Interviewer: The target is a YtkA-like domain-containing protein from Anaerobacillus.

Target sequence: MRKFNLFMTFFIMVMVVTGCSTSNPPAEVQVTFLDDGQTISTNDFHTYTVQIKNKDGLALDVESVYMFMNMKMMNHPIEGTMNKVDTGLYEIDLPLAMSGDWYVDVSVTYKGETIVYEDFSITAEGPKQMEWMKGFNKDHK

Starting minibinder: SMEEVVKELMEKVKKHMKDADEEDLKHVLGNAKGFKDYIEFLLKELEEDGKTDSEEYKKLEKLLEKVEEFIKELEELRAQ

Computed backbone of the complex, before any changes:
Amino acid sequence: MRKFNLFMTFFIMVMVVTGCSTSNPPAEVQVTFLDDGQTISTNDFHTYTVQIKNKDGLALDVESVYMFMNMKMMNHPIEGTMNKVDTGLYEIDLPLAMSGDWYVDVSVTYKGETIVYEDFSITAEGPKQMEWMKGFNKDHK
Amino acid sequence: SMEEVVKELMEKVKKHMKDADEEDLKHVLGNAKGFKDYIEFLLKELEEDGKTDSEEYKKLEKLLEKVEEFIKELEELRAQ
């Protein structure tokens, strides 16, 4: 039996983020998070990009796209409603509070249904940002 | 002693990380630095609430010391 204490097991587990989808995506919607797997600096706000396409690979407009970022073992949600910048193309500027692995959930509302896409992540690097340690919601700032 | 237990655990983690590739070590080090920064934030919150004599504050101070030592050891391992 591996003898990591909870402290060390926490660090190792957070190192490998393999999201599990808890629902099947709608056949009509394909979601791509363009920053998935990227290393993002904590020094400044970063512009995150999501592409939405139909099953035929054509750009698709939806009712809303919402981004939620957090860490598995620490709670400082960074979130907001994304802005449409072109057909099927959504962006948002969000900060990060600290270094480490962040999971990213993208909620898409289309034809009155909301589906959460959960298999995305980023790696944050850089100095801590004390003002974001309790989270940030762009819709409420 | 507590120091001996912590040192033993840190040696076991260091041994595990010697076989890790650079990408794995990057993630472990990044998460450790984030955890350190979060503990510092919690300590600051307790200081502002006047709770520097609390058991929670003392536990977080000790945890911060352990995490800082762990980060230092990981950085030395990465430099090899």

All structures and binding outcomes here are computed, and none has been tested by experiment.

The first round makes the binder edits G30N and N31Y. What happens?

Designer: In the second helix, Gly30 grazes target Ser99 and Gly100, while Asn31 hydrogen-bonds to target Asp101, including its backbone. The pair is predicted to weaken binding greatly, and no reliable placement emerges. Larger side chains may crowd this close approach and cost Asn31's bonds.

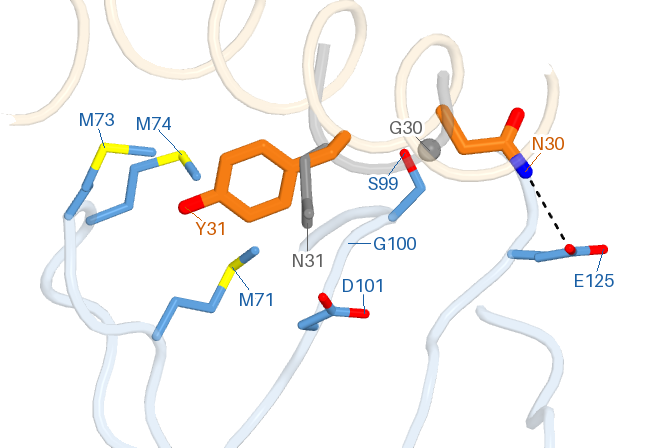
G30N and N31Y near target Ser99, Gly100 and Asp101, with old side chains gray, new ones orange and target residues blue. Dashes in these pictures mark polar contacts in a single prediction; the text counts only contacts that most of the models share.

Interviewer: What about F35Y with Y38F?

Designer: Phe35 brushes target Met74, and Tyr38 rests against target Met74, His76 and Met98. Moving the hydroxyl between them is expected to reduce affinity sharply. The binder shifts, yet Tyr35 sits against Met74 and Phe38 keeps the old partners, so the contacts don't explain the loss.

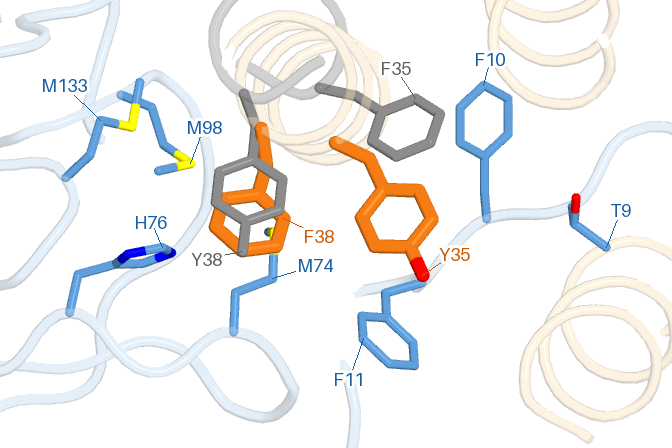
F35Y and Y38F beside target Met74, His76 and Met98.

Interviewer: And G30A with F35L?

Designer: Both old residues make only light contact, Gly30 with target Ser99 and Gly100, Phe35 with target Met74. This variant is predicted to bind more tightly and becomes the template, the design that further edits build on. In a shifted pose, Ala30's backbone hydrogen-bonds to that of target Gly100, while Leu35 still just skims Met74. Binder Lys26 now nestles against target Thr39, and binder His27 bonds to target Thr123. Alanine may steady the helix while being small enough to fit, though either edit could contribute.

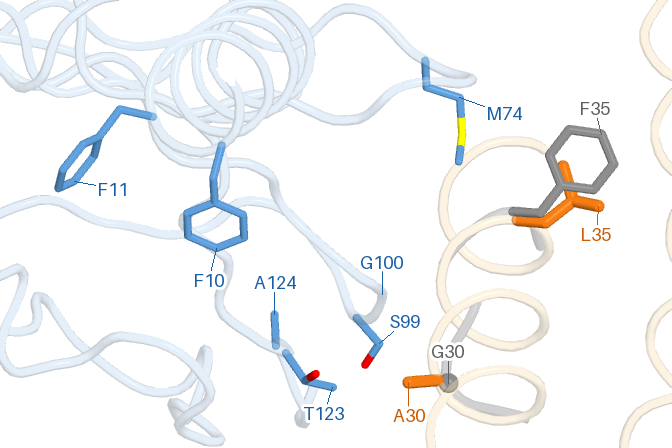
G30A and F35L with target Met74, Ser99, Gly100 and Thr123.

Interviewer: How do F41W and K44R fare?

Designer: Phe41 lies against Met130, Met133 and Lys134 in a target helix, and Lys44 against Met130. The edits are predicted to be harmful. Both new residues keep those partners, but the pose moves, perhaps to accommodate their bulk.

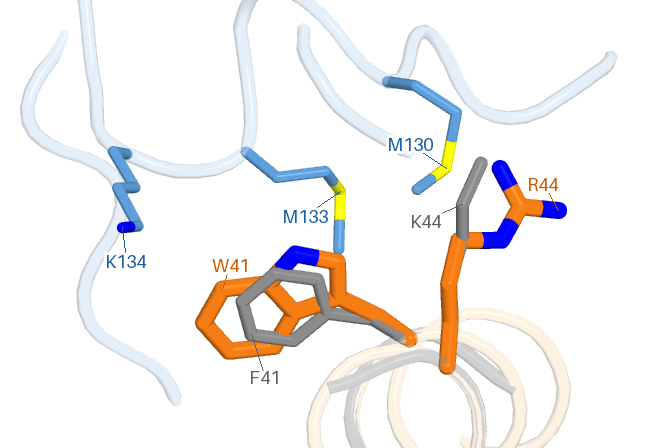
F41W and K44R at target Met130, Met133 and Lys134, with the old binder laid onto the new pose.

Interviewer: Suppose we make D37N and E45G.

Designer: Asp37 leans on target Lys128, and Glu45 forms a salt bridge with target Lys134. Binding is predicted to weaken severely, leaving the pose uncertain. Both edits remove negative charge facing lysines, and glycine may also loosen the helix.

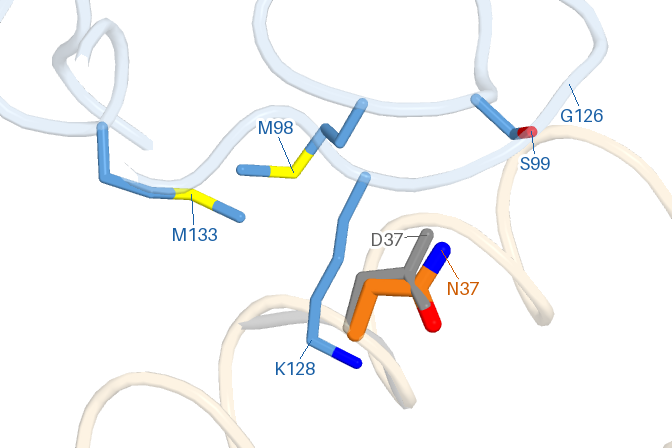
D37N near target Lys128, with the variant laid onto the earlier design's pose.

Interviewer: What do M2F and V5E do?

Designer: Met2 and Val5, in the first helix, have no lasting contact with the target. Replacing them is expected to enhance affinity, and both edits join the template. The binder repositions, with Phe2 grazing target Met73 and Met74, Glu5 brushing Met73, and binder Leu35 settling onto Met74. Better coverage of this greasy methionine loop probably helps.

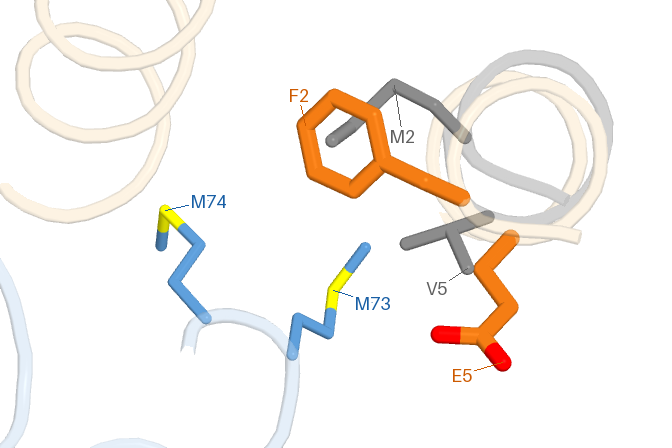
M2F and V5E near target Met73 and Met74, with the old binder laid onto the new pose.

Interviewer: Take D24T with F41Q.

Designer: Asp24 has no regular target partner, while Phe41 covers target Met130, Met133 and Lys134. The variant is predicted to bind far more weakly, with no dependable pose. Polar glutamine probably cannot shield the methionines as a ring does.

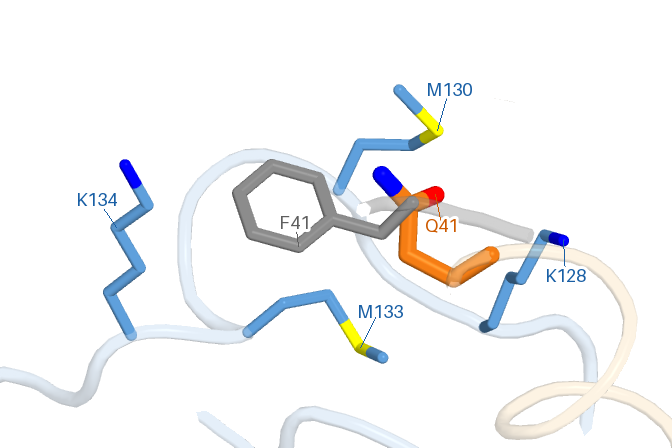
F41Q by target Met130, Met133 and Lys134.

Interviewer: And D24V with E40R?

Designer: Asp24 stands clear of the target, and Glu40 pairs with target Lys128. A large drop in affinity is expected. Neither new residue holds a contact, and binder Ala30 loses its bond to target Gly100, although binder Tyr38 picks up target His76. Placing a positive charge opposite a lysine is the likelier cause.

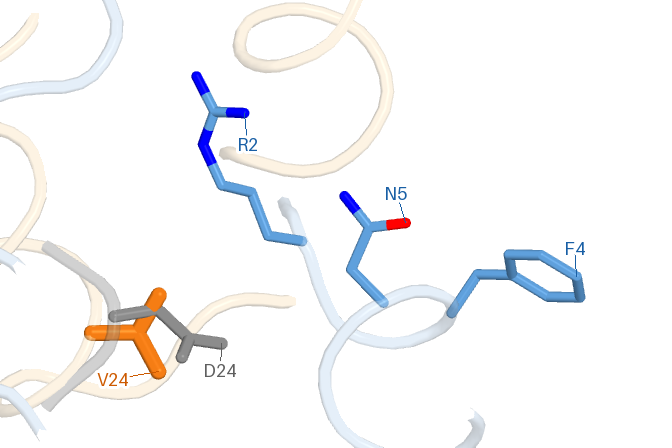
D24V with target Arg2, Phe4 and Asn5.

Interviewer: Where do L9R and D37N lead?

Designer: Leu9, in the first helix, lightly touches target Met73, and Asp37 meets target Lys128. Together the edits are predicted to be very harmful, and the binder finds no convincing position. Arginine may suit the methionine poorly, and this second setback involving D37N hints that its charge matters.

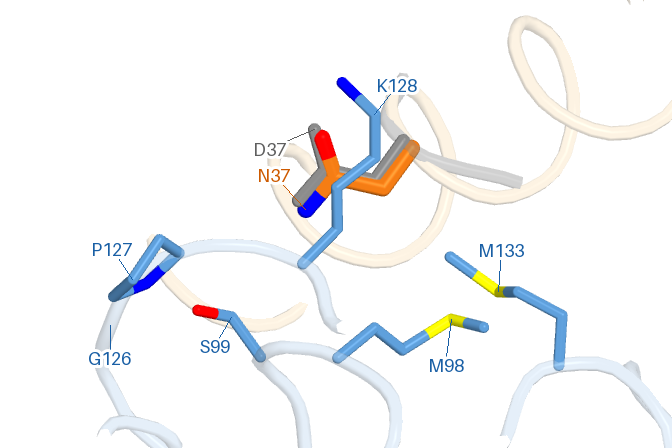
D37N near target Lys128 and Met98, with the variant laid onto the earlier design's pose.

Interviewer: How about E5V and H27Y?

Designer: Glu5 skims target Met73, while His27 hydrogen-bonds to target Asp101 and Thr123. This is predicted to weaken binding drastically, and the placement is unresolved. The longer tyrosine probably cannot reproduce histidine's bonding geometry.

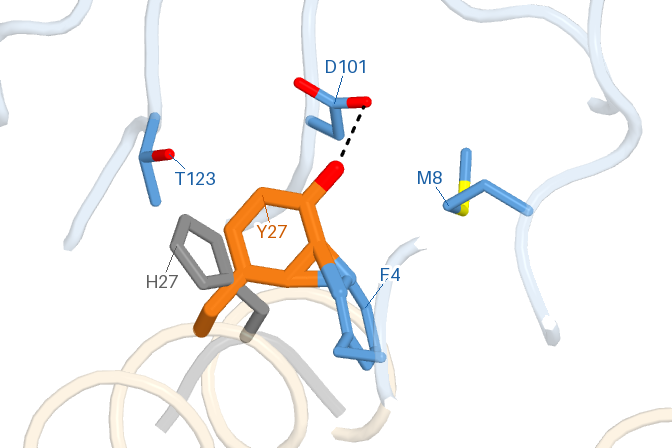
H27Y beside target Asp101 and Thr123.

Interviewer: What follows from D24S with F41N?

Designer: Asp24 makes no steady contact, and Phe41 sits on target Met130, Met133 and Lys134. Affinity is expected to fall steeply, with no trustworthy pose. Losing the ring is again the natural suspect, but Asp24 changes both times and could matter to the binder's own fold.

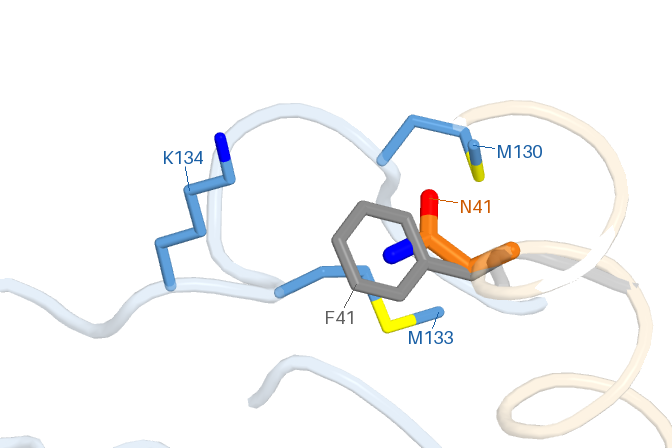
F41N at target Met130, Met133 and Lys134, with the variant laid onto the earlier design's pose.

Interviewer: Consider A30Q and Y38R.

Designer: Ala30 bonds through its backbone to target Gly100, and Tyr38 lies across target Met74 and Met98. The result is predicted to bind much more weakly and has no settled position. Glutamine may hold the backbones apart, while arginine brings charge into a nonpolar patch.

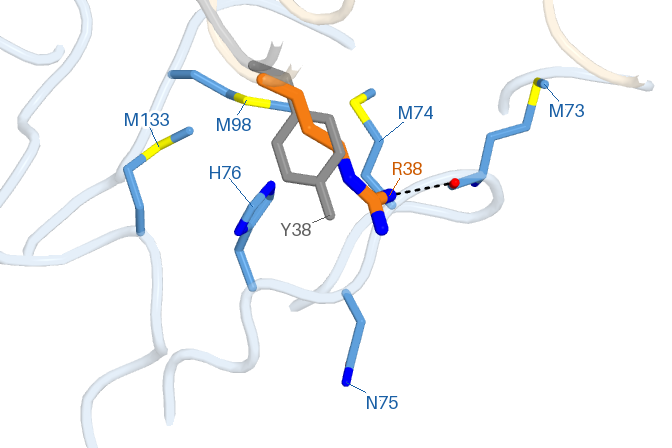
Y38R among target Met74, His76 and Met98.

Interviewer: And D37E with E40L?

Designer: Both old residues engage target Lys128, Glu40 through a salt bridge. The change is predicted to be highly harmful, with the pose left in doubt. Leucine cannot form that bridge, and a longer acid at 37 apparently doesn't compensate.

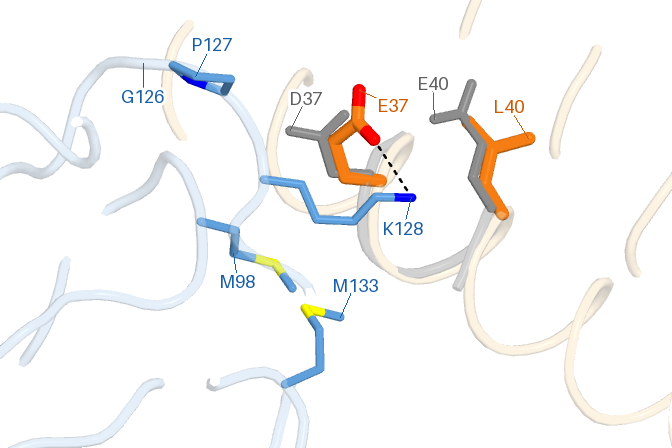
D37E and E40L around target Lys128.

Interviewer: What comes of K26L and H27W?

Designer: Lys26 hydrogen-bonds to target Thr39, and His27 to target Asp101 and Thr123. The pair is expected to reduce affinity greatly, and no clear binding mode remains. These target strands seem to need polar partners, but leucine's side chain cannot hydrogen-bond and tryptophan may be too bulky.

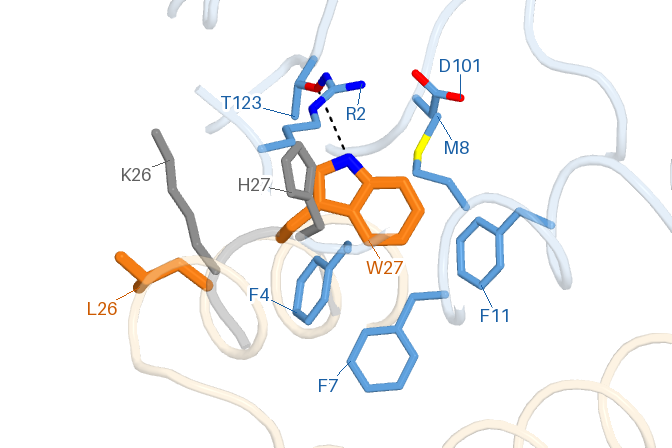
K26L and H27W, with target Asp101, Thr123 and Phe4.

Interviewer: Now A30G with G34S?

Designer: Ala30 holds the backbone bond to target Gly100, and Gly34 grazes target Met74, Met98 and Ser99. Much weaker binding is predicted. Ser34 does contact Met98 and bond to Ser99, and the shifted binder reaches target Phe4 and Asn75. However, Gly30 disengages, and the bonds from binder Lys26 to target Thr39 and binder His27 to target Thr123 vanish. The new contacts appear to be a poor trade.

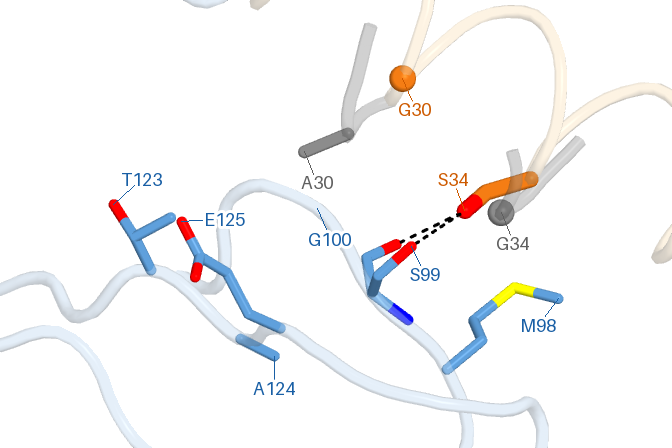
A30G and G34S beside target Met98, Ser99 and Gly100.

Interviewer: What about L9Y and L35F?

Designer: Leu9 brushes target Met73, and Leu35 rests on target Met74. These edits are predicted to be helpful and enter the template. Tyr9 still only skims Met73, but the restored Phe35 spans both methionines, and binder Phe2 closes onto Met74. Binder Asn31 gives up its contact with target Gly100. Aromatic rings pair well with methionine sulfur, which may explain the gain.

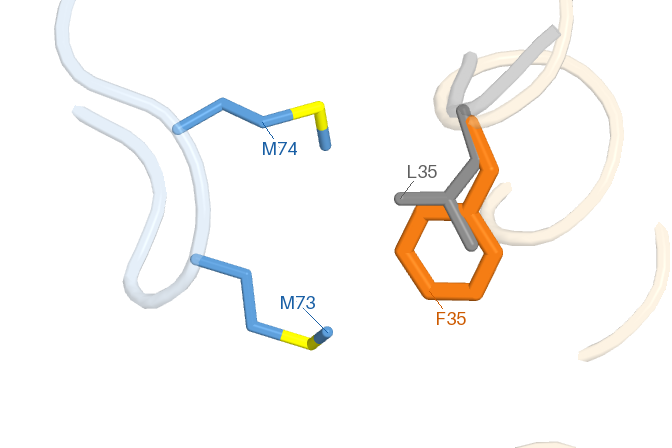
L35F against target Met73 and Met74.

Interviewer: How do E5S and A30G turn out?

Designer: Glu5 lightly touches target Met73, and Ala30 bonds to target Gly100. The variant is predicted to bind far more weakly. Ser5 and binder Val6 meet Met73, binder Asp37 forms a salt bridge with target Lys128, and Gly30's backbone bonds to target Ser99 instead. Yet the bonds to target Thr39 and Thr123 disappear, as they did with A30G before, suggesting that alanine helps align this end of the helix.

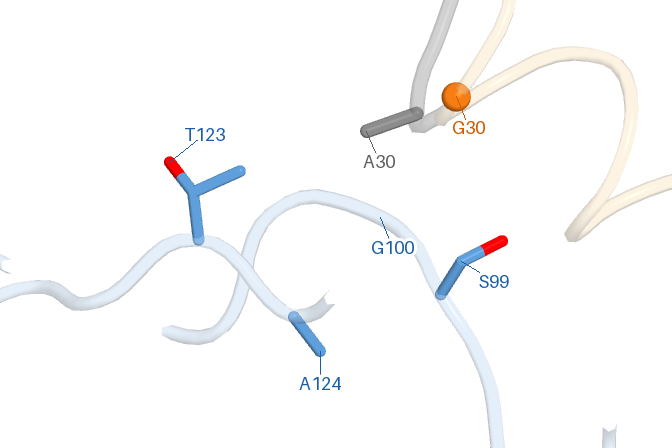
A30G near target Ser99, Gly100 and Thr123.

Interviewer: And H27Y with A30E?

Designer: His27 bonds to target Asp101 and Thr123, and Ala30 to target Gly100. The edits are predicted to weaken binding severely, with no credible pose. Tyrosine may disrupt histidine's bonds, while glutamate adds bulk and negative charge near Asp101.

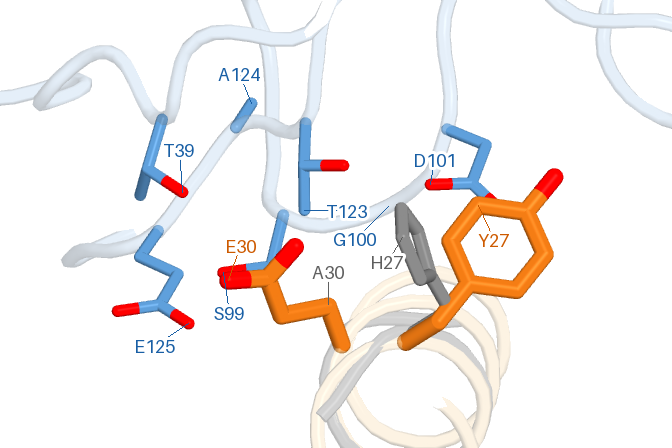
H27Y and A30E near target Gly100, Asp101 and Thr123, with the variant laid onto the earlier design's pose.

Interviewer: Which design is best overall?

Designer: It is the template carrying M2F, V5E, L9Y and G30A, with position 35 back to phenylalanine. It is predicted to bind much more tightly than the start, with a confidently modelled interface.

Final sequence: SFEEEVKEYMEKVKKHMKDADEEDLKHVLANAKGFKDYIEFLLKELEEDGKTDSEEYKKLEKLLEKVEEFIKELEELRAQ

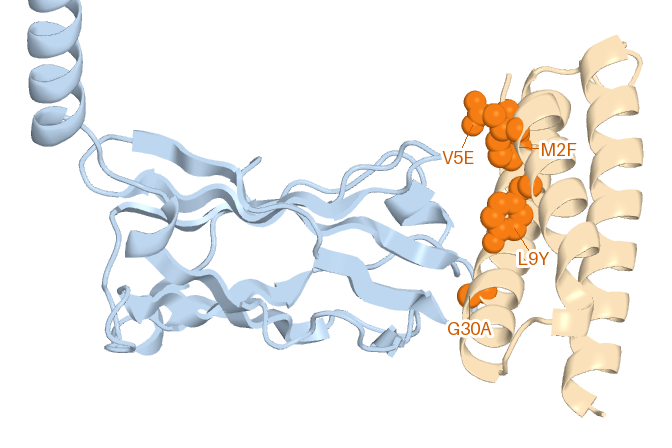
The whole final complex, with the target pale blue, the binder pale orange and side chains that differ from the start as orange spheres.

Interviewer: So what does this target want from a binder?

Designer: Every round pairs two edits, so individual preferences are inferences. Along the target's strands, the predictions favor hydrogen bonding, with binder Lys26 facing Thr39, His27 facing Asp101 and Thr123, and Asn31 facing Asp101. Binder position 30 appears to suit alanine, small enough for its backbone to reach target Gly100.

They favor aromatic rings over the target's methionines: binder Phe2 and Phe35 at the Met73 and Met74 loop, Tyr38 against Met74, His76 and Met98, and Phe41 against Met130 and Met133. They also favor acids at binder positions 37 and 40 opposite target Lys128, and at 45 opposite target Lys134.

The predictions argue against glycine or large residues at binder position 30, bigger rings at 27 or 41, small polar replacements for Phe41, arginine beside the methionines, and removing the acids that face the lysines.